Biochemist: The target is a glycosyltransferase family 9 protein from Enterobacteriaceae.

Target sequence: MITSKNNSWLLNTDVPDFDLGEYILFCPNASTKIRSIPSRFHVEIVEELSHEFGVKVLGFNDVDHPNFFNISNISSDTLSFAGIIKHACFLYTCDSSALHLGAGFNIPTRCIFTTVKPELRSLYYTKCESIYIGNNHTAGVHCSEDDYMLEVLNKEFEEFYA

Starting binder: MKEKIKKLIDLAIEEVGEEDEEKLNEIENQIDELLEEVNPNNPSKAFLMFLLHFYDYAFEAGASPGKVKEDLEELLDEDKLDEIIDEIIKELQ

Structure prediction before any mutation:
């Protein structure tokens, strides 16, 4: 059975430290909207994270919240992004590359899955809490920008936060 | 094992810059099928998943597809790839 060894090599990777203090990293976007956390819920999530952890929340998109800061200006390449993840105290993300970097650096993580089931992505990640917010219509869809599918997803998120 | 891991990396590189949803879903299905063959129990799975989803990372980081491809190819030179594969094999023992 799987042990907790899925992150051994990344812990030794030489990545930059931008000296940003204590922060949660919020990475809600994947390469496709169907796997992303809809933007209308970002403020609520940042509020929850702020209350739970009491530290600033950083990210690469705009969130209208006083405790959120966009740091896109310092993430210019692969190693910069990896370094920002490595030095986060907590990662909140979706089914995207940030999840796997977080696992590789052994960062405590919460990950929202909307289509692909967690057992195909994060089951063996020992510090990852995986939450599935999807249904039979979104299940197994890797890529979609279709408005109807996105509305199905929005309704699932509305019910989850209701 | 090495051949399958190289195939996964080739699929991830093929995905960079691809905009056709049907092709993207096909590539991702092949990746998922191959990952289940390689090892859901692999302790180095986080690295493999990172390599296979490198395109999503570029979207999050704001890097161009061309820059993403350059960075991925640099990380995957023959010596680094062999070192990574050897580490995975060691952890499976």
């Amino acid at each position: 059975m799987i042990t907790s060894k899925n992150n051994s090599w990344l812990l030794n990777t030489d990545v930059p430290d931008f000296d940003l203090g204590e922060y949660i990293l919020f990475c809600p976007n994947a390469s496709t909207k169907i796997r992303s956390i809809p933007s209308r819920f970002h403020v609520e999530i940042v509020e929850e994270l702020s209350h739970e952890f009491g530290v600033k929340v950083l990210g690469f998109n705009d969130v209208d919240h006083p405790n959120f800061f966009n740091i896109s200006n310092i993430s210019s390449d692969t190693l910069s992004f990896a370094g920002i993840i490595k030095h986060a105290c907590f990662l909140y993300t979706c089914d995207s590359s940030a999840l796997h970097l977080g696992a590789g650096f052994n960062i405590p993580t919460r990950c929202i899955f909307t289509t692909v089931k967690p057992e195909l992505r994060s089951l063996y990640y020992t510090k990852c809490e995986s939450i599935y917010i999807g249904n039979n219509h979104t299940a197994g869809v890797h890529c979609s920008e279709d408005d109807y599918m996105l509305e199905v997803l929005n309704k699932e998120f509305e019910e989850f936060y209701a | 094992m090495k051949e399958k891991i190289k195939k996964l990396i080739d699929l991830a590189i093929e995905e960079v810059g691809e905009e056709d949803e049907e092709k993207l879903n096909e590539i991702e299905n092949q990746i998922d099928e191959l990952l289940e063959e390689v090892n859901p129990n692999n302790p180095s799975k986080a690295f493999l998943m990172f390599l296979l989803h490198f395109y999503d990372y570029a979207f999050e980081a704001g890097a161009s597809p061309g820059k993403v491809k350059e960075d991925l190819e640099e990380l995957l030179d023959e010596d680094k790839l062999d070192e990574i594969i050897d580490e995975i094999i060691k952890e499976l023992q």

Structural biologist: Every structure and outcome here is computed rather than measured.

Biochemist: What does M49L/D56Y do? Binder M49 rests against target H100 and R121, while D56 hydrogen-bonds to target S31, touches S96 and forms a salt bridge with R35.

Structural biologist: The variant ranks lower than the start. The binder shifts, and neither new residue keeps a steady contact. Tyrosine cannot supply a negative charge for target R35, a plausible cause, though M49L may contribute.

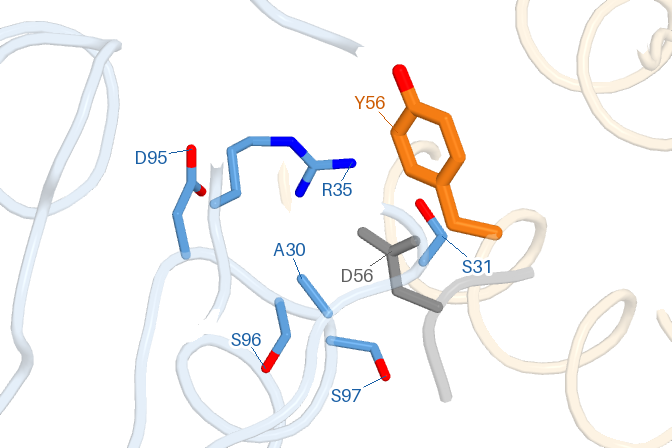
D56Y near target S31, R35 and S96, with the old side chain gray, the new one orange and target residues blue. Only one of the repeated predictions is pictured each time, with dashes for its possible hydrogen bonds; only those that persist from model to model count as bonds in the text.

Biochemist: And A46E/L75Y? A46, in the binder's third helix, sits against target A103 and Y125; binder L75 has no stable contact.

Structural biologist: This pair is expected to hurt. E46 keeps both neighbors and adds target G104, while Y75 only grazes target W9. A charge may be unwelcome in alanine's fairly nonpolar niche, but the mutations cannot be judged separately.

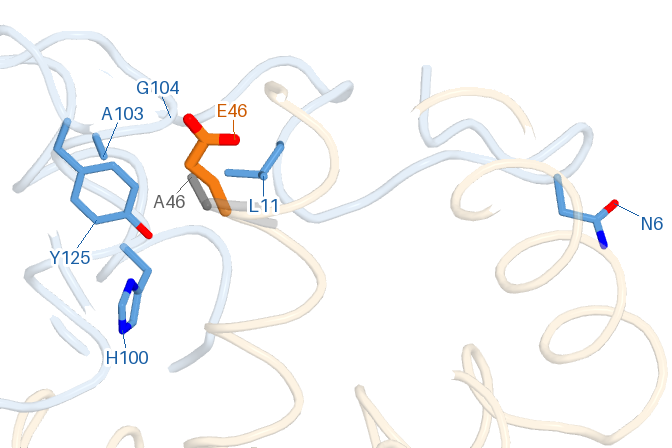
A46E beside target A103, G104 and Y125.

Biochemist: In S44A/D71L, the binder's loop serine brushes target K5 and N6, and its aspartate hydrogen-bonds to the backbone and side chain of target T78.

Structural biologist: The modelled interaction gets weaker. A44 loses contact, L71 scarcely reaches target T78, and the binder moves. Leucine's side chain cannot hydrogen-bond, which probably removes an anchor.

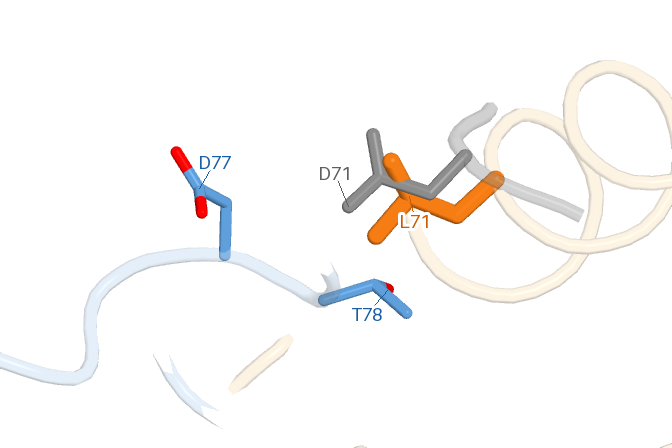
D71L near target D77 and T78.

Biochemist: What about I9L/E37K, in the binder's first and second helices? Neither original residue steadily touches the target.

Structural biologist: Predicted affinity is higher, and this becomes the current lead. Neither replacement makes steady contact either, although binder E60 now packs against target S96 and A98. Any benefit seems indirect, and the contacts leave its cause open.

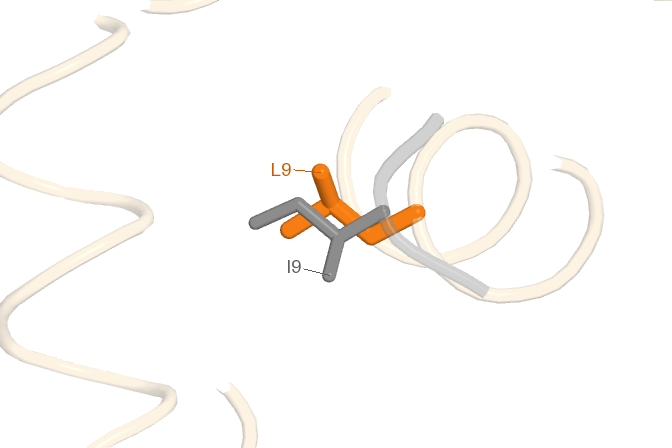
I9L, with no target residue close enough to draw.

Biochemist: On that background, E28T/N42I? Binder E28 lies against target H142, and loop residue N42 skims target Y124.

Structural biologist: It ranks far below the current lead. The complex cannot be modelled with confidence, so there are no new contacts to interpret. Threonine is shorter and less favorable in helices than glutamate, but blaming it is a guess.

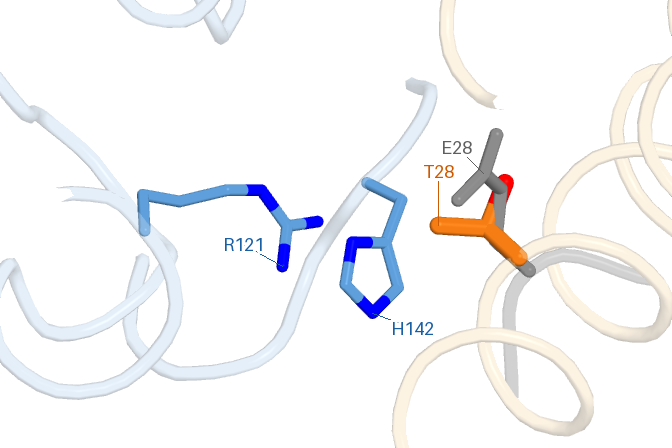
E28T with target R121 and H142.

Biochemist: Consider F50Y/Y57K. Binder F50 touches target T78, S97 and L101; Y57 lies against target D77, T78 and F81, hydrogen-bonding to the backbone of the first two.

Structural biologist: These are expected to reduce affinity sharply. The binder repositions, Y50 retains only target L101, and K57 touches T78 and F81 without those hydrogen bonds. Burying either a new hydroxyl or a positive charge could be costly.

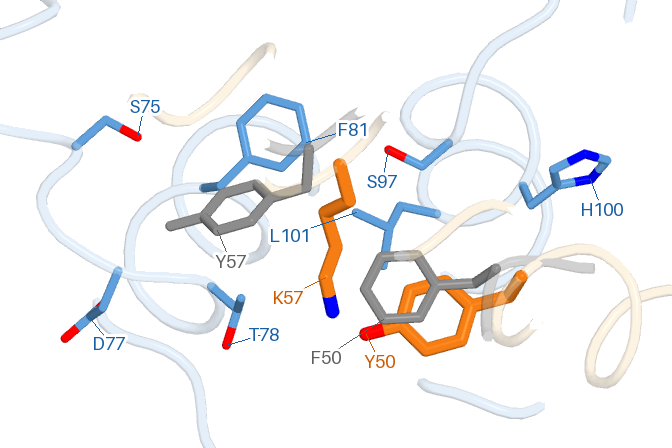
Y57K and F50Y near target D77, T78, F81 and L101.

Biochemist: How does S44E/D56F fare? Binder S44 now meets target K5, and D56 still engages target S31, R35 and S96.

Structural biologist: Predicted affinity is much lower, and no reliable binding arrangement emerges. As with tyrosine, a bulky, uncharged ring probably suits the polar site around binder position 56 poorly, though S44E could share the blame.

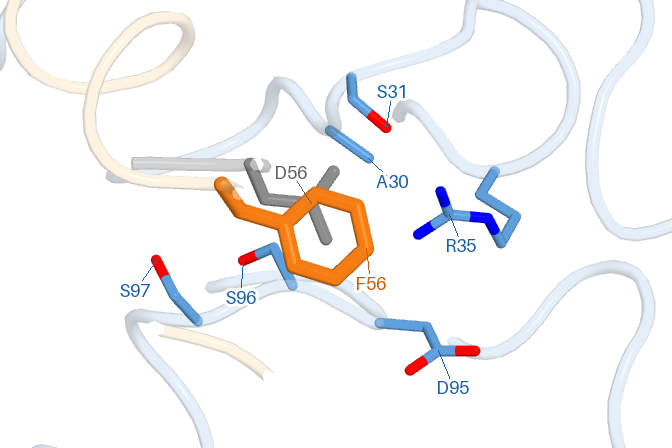
D56F with target S31, R35 and S96.

Biochemist: Take N42D/A46I. Binder N42 has its light touch on target Y124, and A46 nestles against target A103 and Y125.

Structural biologist: The modelled interaction gets much weaker. D42 has no lasting contact, I46 keeps only target Y125, and binder E60 loses target S96 and A98. A branched side chain may be too bulky for alanine's place.

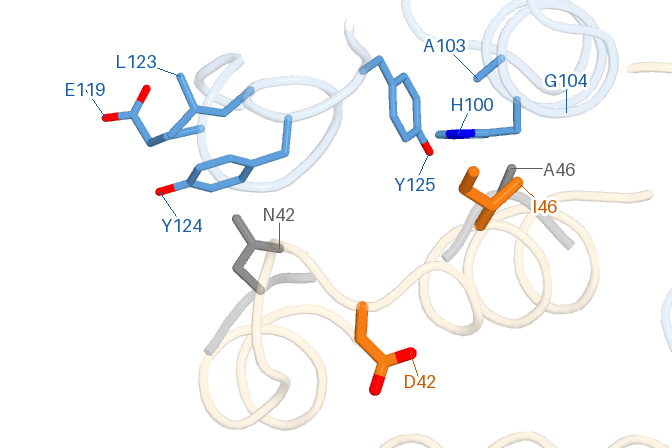
A46I and N42D near target A103, Y124 and Y125.

Biochemist: E15K/A63I changes the binder's first helix and the loop after its third. Neither original residue has a steady partner on the target.

Structural biologist: The pair is expected to help and becomes the current lead. K15 still makes no stable contact, but I63 lightly touches target S75, S76 and D77, and binder F59 gains target A30. Isoleucine may extend the interface's edge, although its contribution is not isolated.

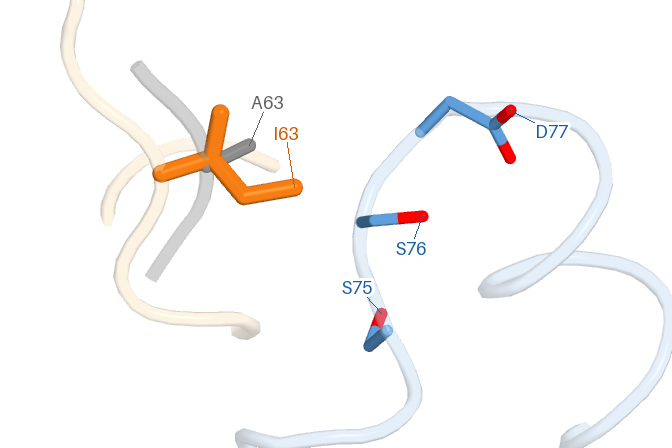
A63I beside target S75, S76 and D77.

Biochemist: What happens with E21R/F50M? Binder E21 touches target S144 and hydrogen-bonds to the E145 backbone; F50 rests on target S97 and L101.

Structural biologist: It ranks much lower. R21 forms a salt bridge with target E145 and hydrogen-bonds to the S31 backbone, while M50 touches target W9, H100 and L101. However, the binder shifts, and its N25 loses hydrogen bonds to the backbone of target H142 and C143. The new contacts apparently cannot offset that rearrangement.

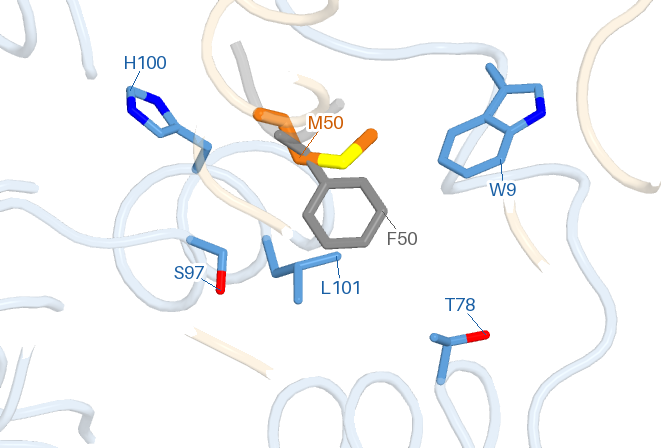
F50M among target W9, S97, H100 and L101.

Biochemist: And F54L/D56A? Binder F54 leans on target T78, while D56 has its bonds to target S31 and R35.

Structural biologist: A large drop in affinity is predicted. L54 hardly reaches target T78, and A56 just brushes target S31 and S96. Alanine adds no bulk, which suggests the missing carboxylate matters, though the smaller L54 may cost something too.

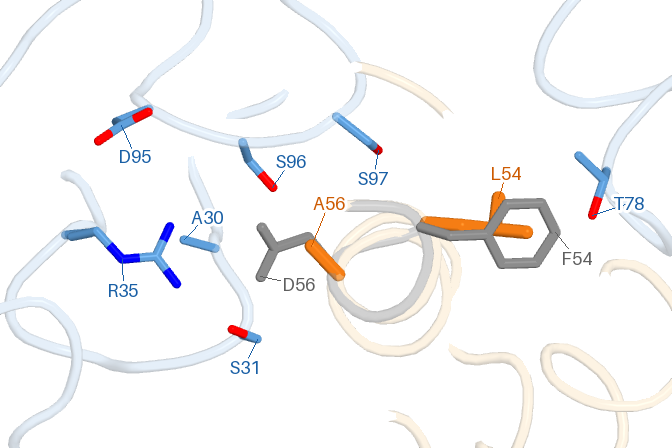
D56A and F54L near target S31, R35, T78 and S96.

Biochemist: D56W/E91S replaces that same aspartate, along with a glutamate in the binder's fifth helix that touches target N7.

Structural biologist: It is expected to hurt badly. S91 loses contact. W56 lies against target S31, R35 and S96, but without the hydrogen bonds or salt bridge. Simply covering this polar patch seems insufficient.

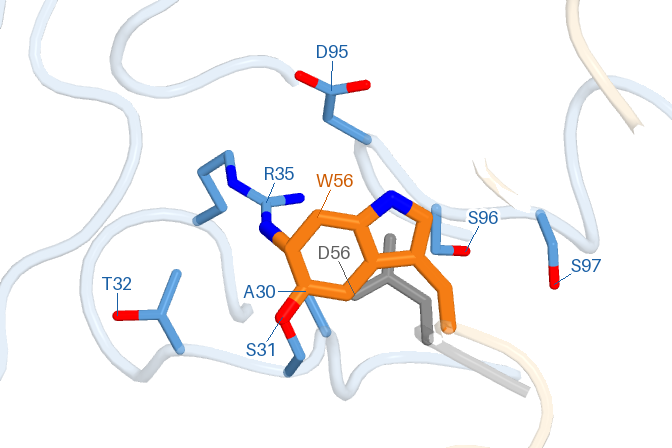
D56W against target S31, R35 and S96.

Biochemist: What of A46S/E60H? Binder A46 touches target Y125. E60 contacts target F81 and hydrogen-bonds to S96, S97 and the backbone of S97 and A98.

Structural biologist: Predicted affinity is lower. S46 touches target A103 and Y125. H60 keeps target F81 and S96, but trades S97 and A98 for C27 and N29. The ring may fit awkwardly, or serine may be too polar at 46.

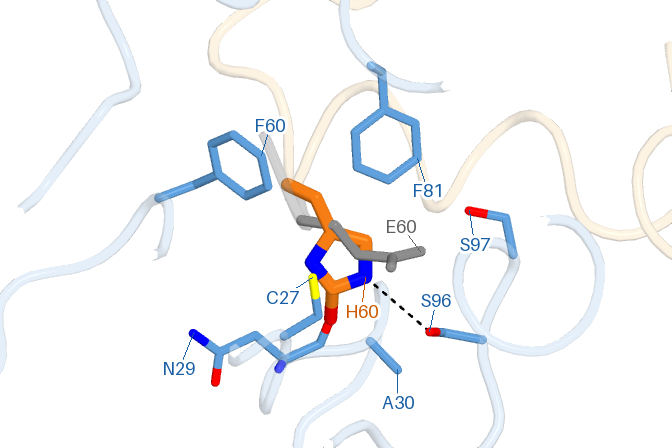
E60H near target C27, N29, F81 and S96.

Biochemist: Suppose A46S comes with a binder loop change instead, as E19V/A46S. E19 has no steady contact, and A46 again starts against target Y125.

Structural biologist: The variant falls far below the current lead. V19 gains no partner, and S46 again meets target A103 and Y125, while binder H53, F59 and A61 each lose a contact. Serine's presence in both variants casts suspicion on it, but local contacts do not explain so large a drop.

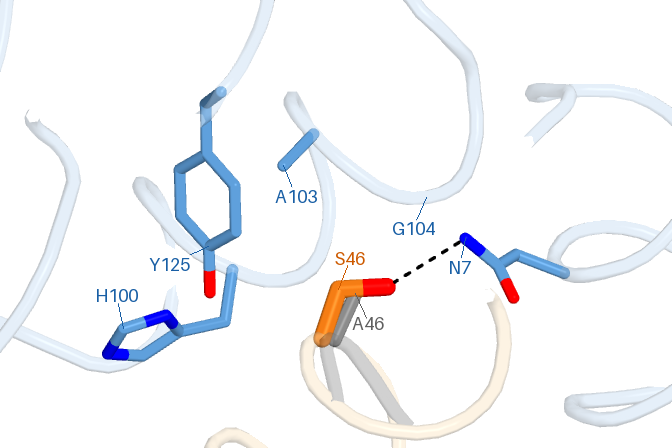
A46S beside target A103 and Y125.

Biochemist: How about Y57S/L81I? Binder Y57 packs against target D77, T78 and F81 and hydrogen-bonds to the first two. Binder L81 has no steady contact.

Structural biologist: This is expected to enhance affinity, and it becomes the current lead. S57 keeps target F81 and hydrogen-bonds to target S97; I81 still lacks a partner. Binder D56 and A61 gain hydrogen bonds to target S96 and S75, respectively. A small polar residue may let the helix settle better than tyrosine or lysine does, though L81I could contribute.

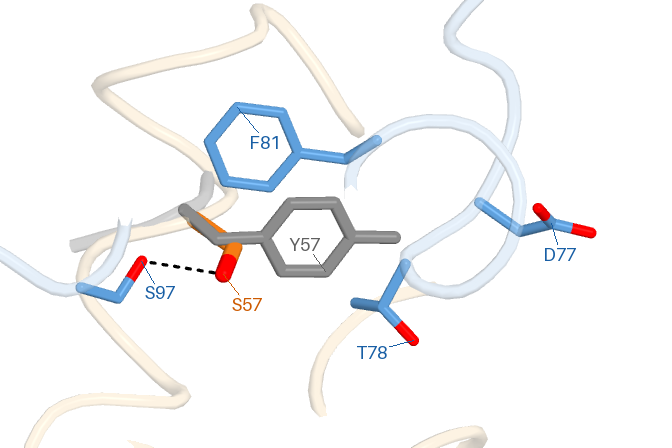
Y57S near target D77, T78, F81 and S97.

Biochemist: And H53A/A61Y? Binder H53 touches target S97, H100 and R121. A61 meets target F60 and F81, and its backbone bonds to target S75.

Structural biologist: The modelled interaction becomes far weaker. A53 retains only target S97. Y61 keeps alanine's contacts and adds a hydrogen bond to target T78, but binder S57 loses target F81. A gap at 53 or crowding at 61 could be responsible.

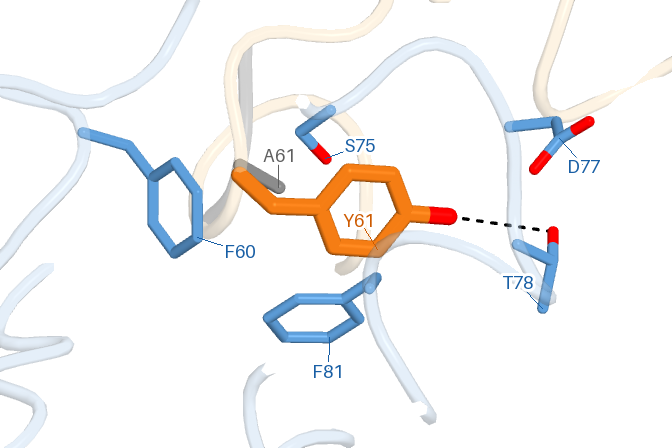
A61Y with target F60, S75, T78 and F81.

Biochemist: In F47Y/I63S, the binder's phenylalanine starts against target N7 and W9, and its isoleucine against target S76, D77 and T78.

Structural biologist: Predicted affinity is markedly lower. Y47 keeps only target W9, and S63 merely grazes target S76 and D77. Both substitutions add polarity and lose packing, suggesting that at least one site prefers a nonpolar side chain.

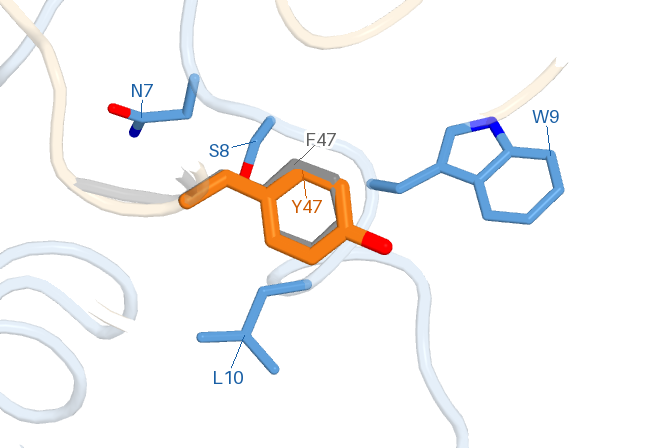
F47Y near target N7 and W9.

Biochemist: What about E21Q/E60S? Binder E21 touches target C143 and S144 and bonds to the E145 backbone. E60 touches target F81 and has its hydrogen bonds to S96, S97 and A98.

Structural biologist: It ranks about level, so the current lead stays. Q21 makes only glancing contacts, while S60 touches target F81 and hydrogen-bonds to S96 and the N29 backbone. Neither negative charge appears essential, unless the two effects cancel.

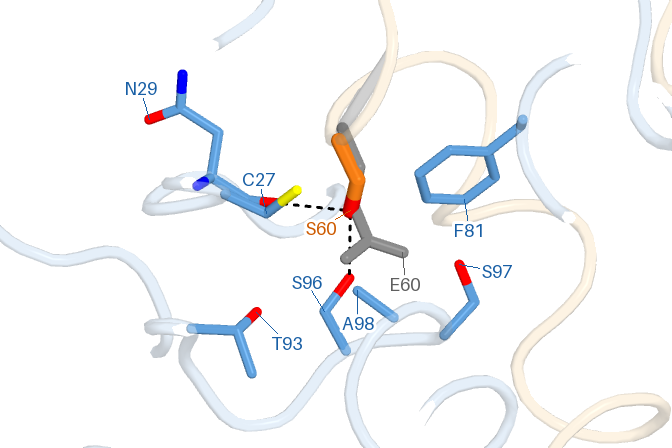
E60S near target N29, F81, S96 and S97.

Biochemist: Which design comes out best overall?

Structural biologist: The one carrying I9L/E15K/E37K/Y57S/A63I/L81I. It ranks far above the start, with a confidently predicted interface.

Final binder: MKEKIKKLLDLAIEKVGEEDEEKLNEIENQIDELLEKVNPNNPSKAFLMFLLHFYDSAFEAGISPGKVKEDLEELLDEDKIDEIIDEIIKELQ

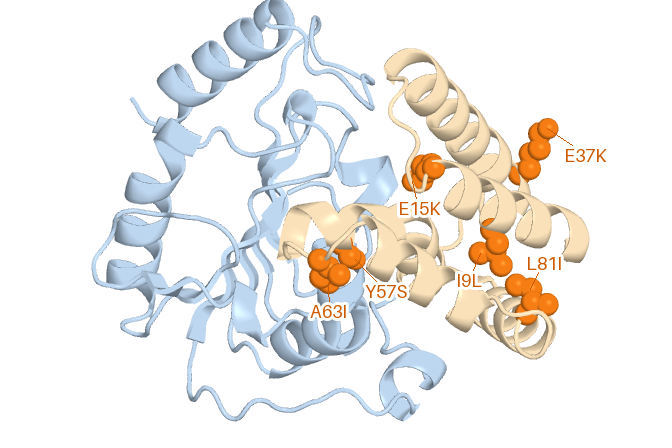
The final complex, with the target pale blue, the binder pale orange and side chains that differ from the start as orange spheres.

Biochemist: So what does this target want from a binder?

Structural biologist: The predictions favor an interface centered on the binder's third helix, though paired mutations make each preference an inference. The clearest is aspartate at 56, facing target S31, R35 and S96; every variant replacing it ranks lower.

Along that helix, they favor alanine at 46 against target Y125, phenylalanines at 47, 50 and 54 against target W9, L101 and T78, and M49 and H53 against target H100 and R121. Serine suits 57, glutamate or serine suits 60, and alanine suits 61. Beyond it, binder I63 and D71 meet target T78 and its neighbors through packing and hydrogen bonds, respectively. The second helix holds target H142 to E145 through E21, N25, E28 and D32, although the last two polar anchors, N25 and D32, are never varied.

The predictions argue against losing the carboxylate at 56, enlarging the alanines at 46 and 61, adding hydroxyls at 47 and 50, or placing positive charges at 21 and 57.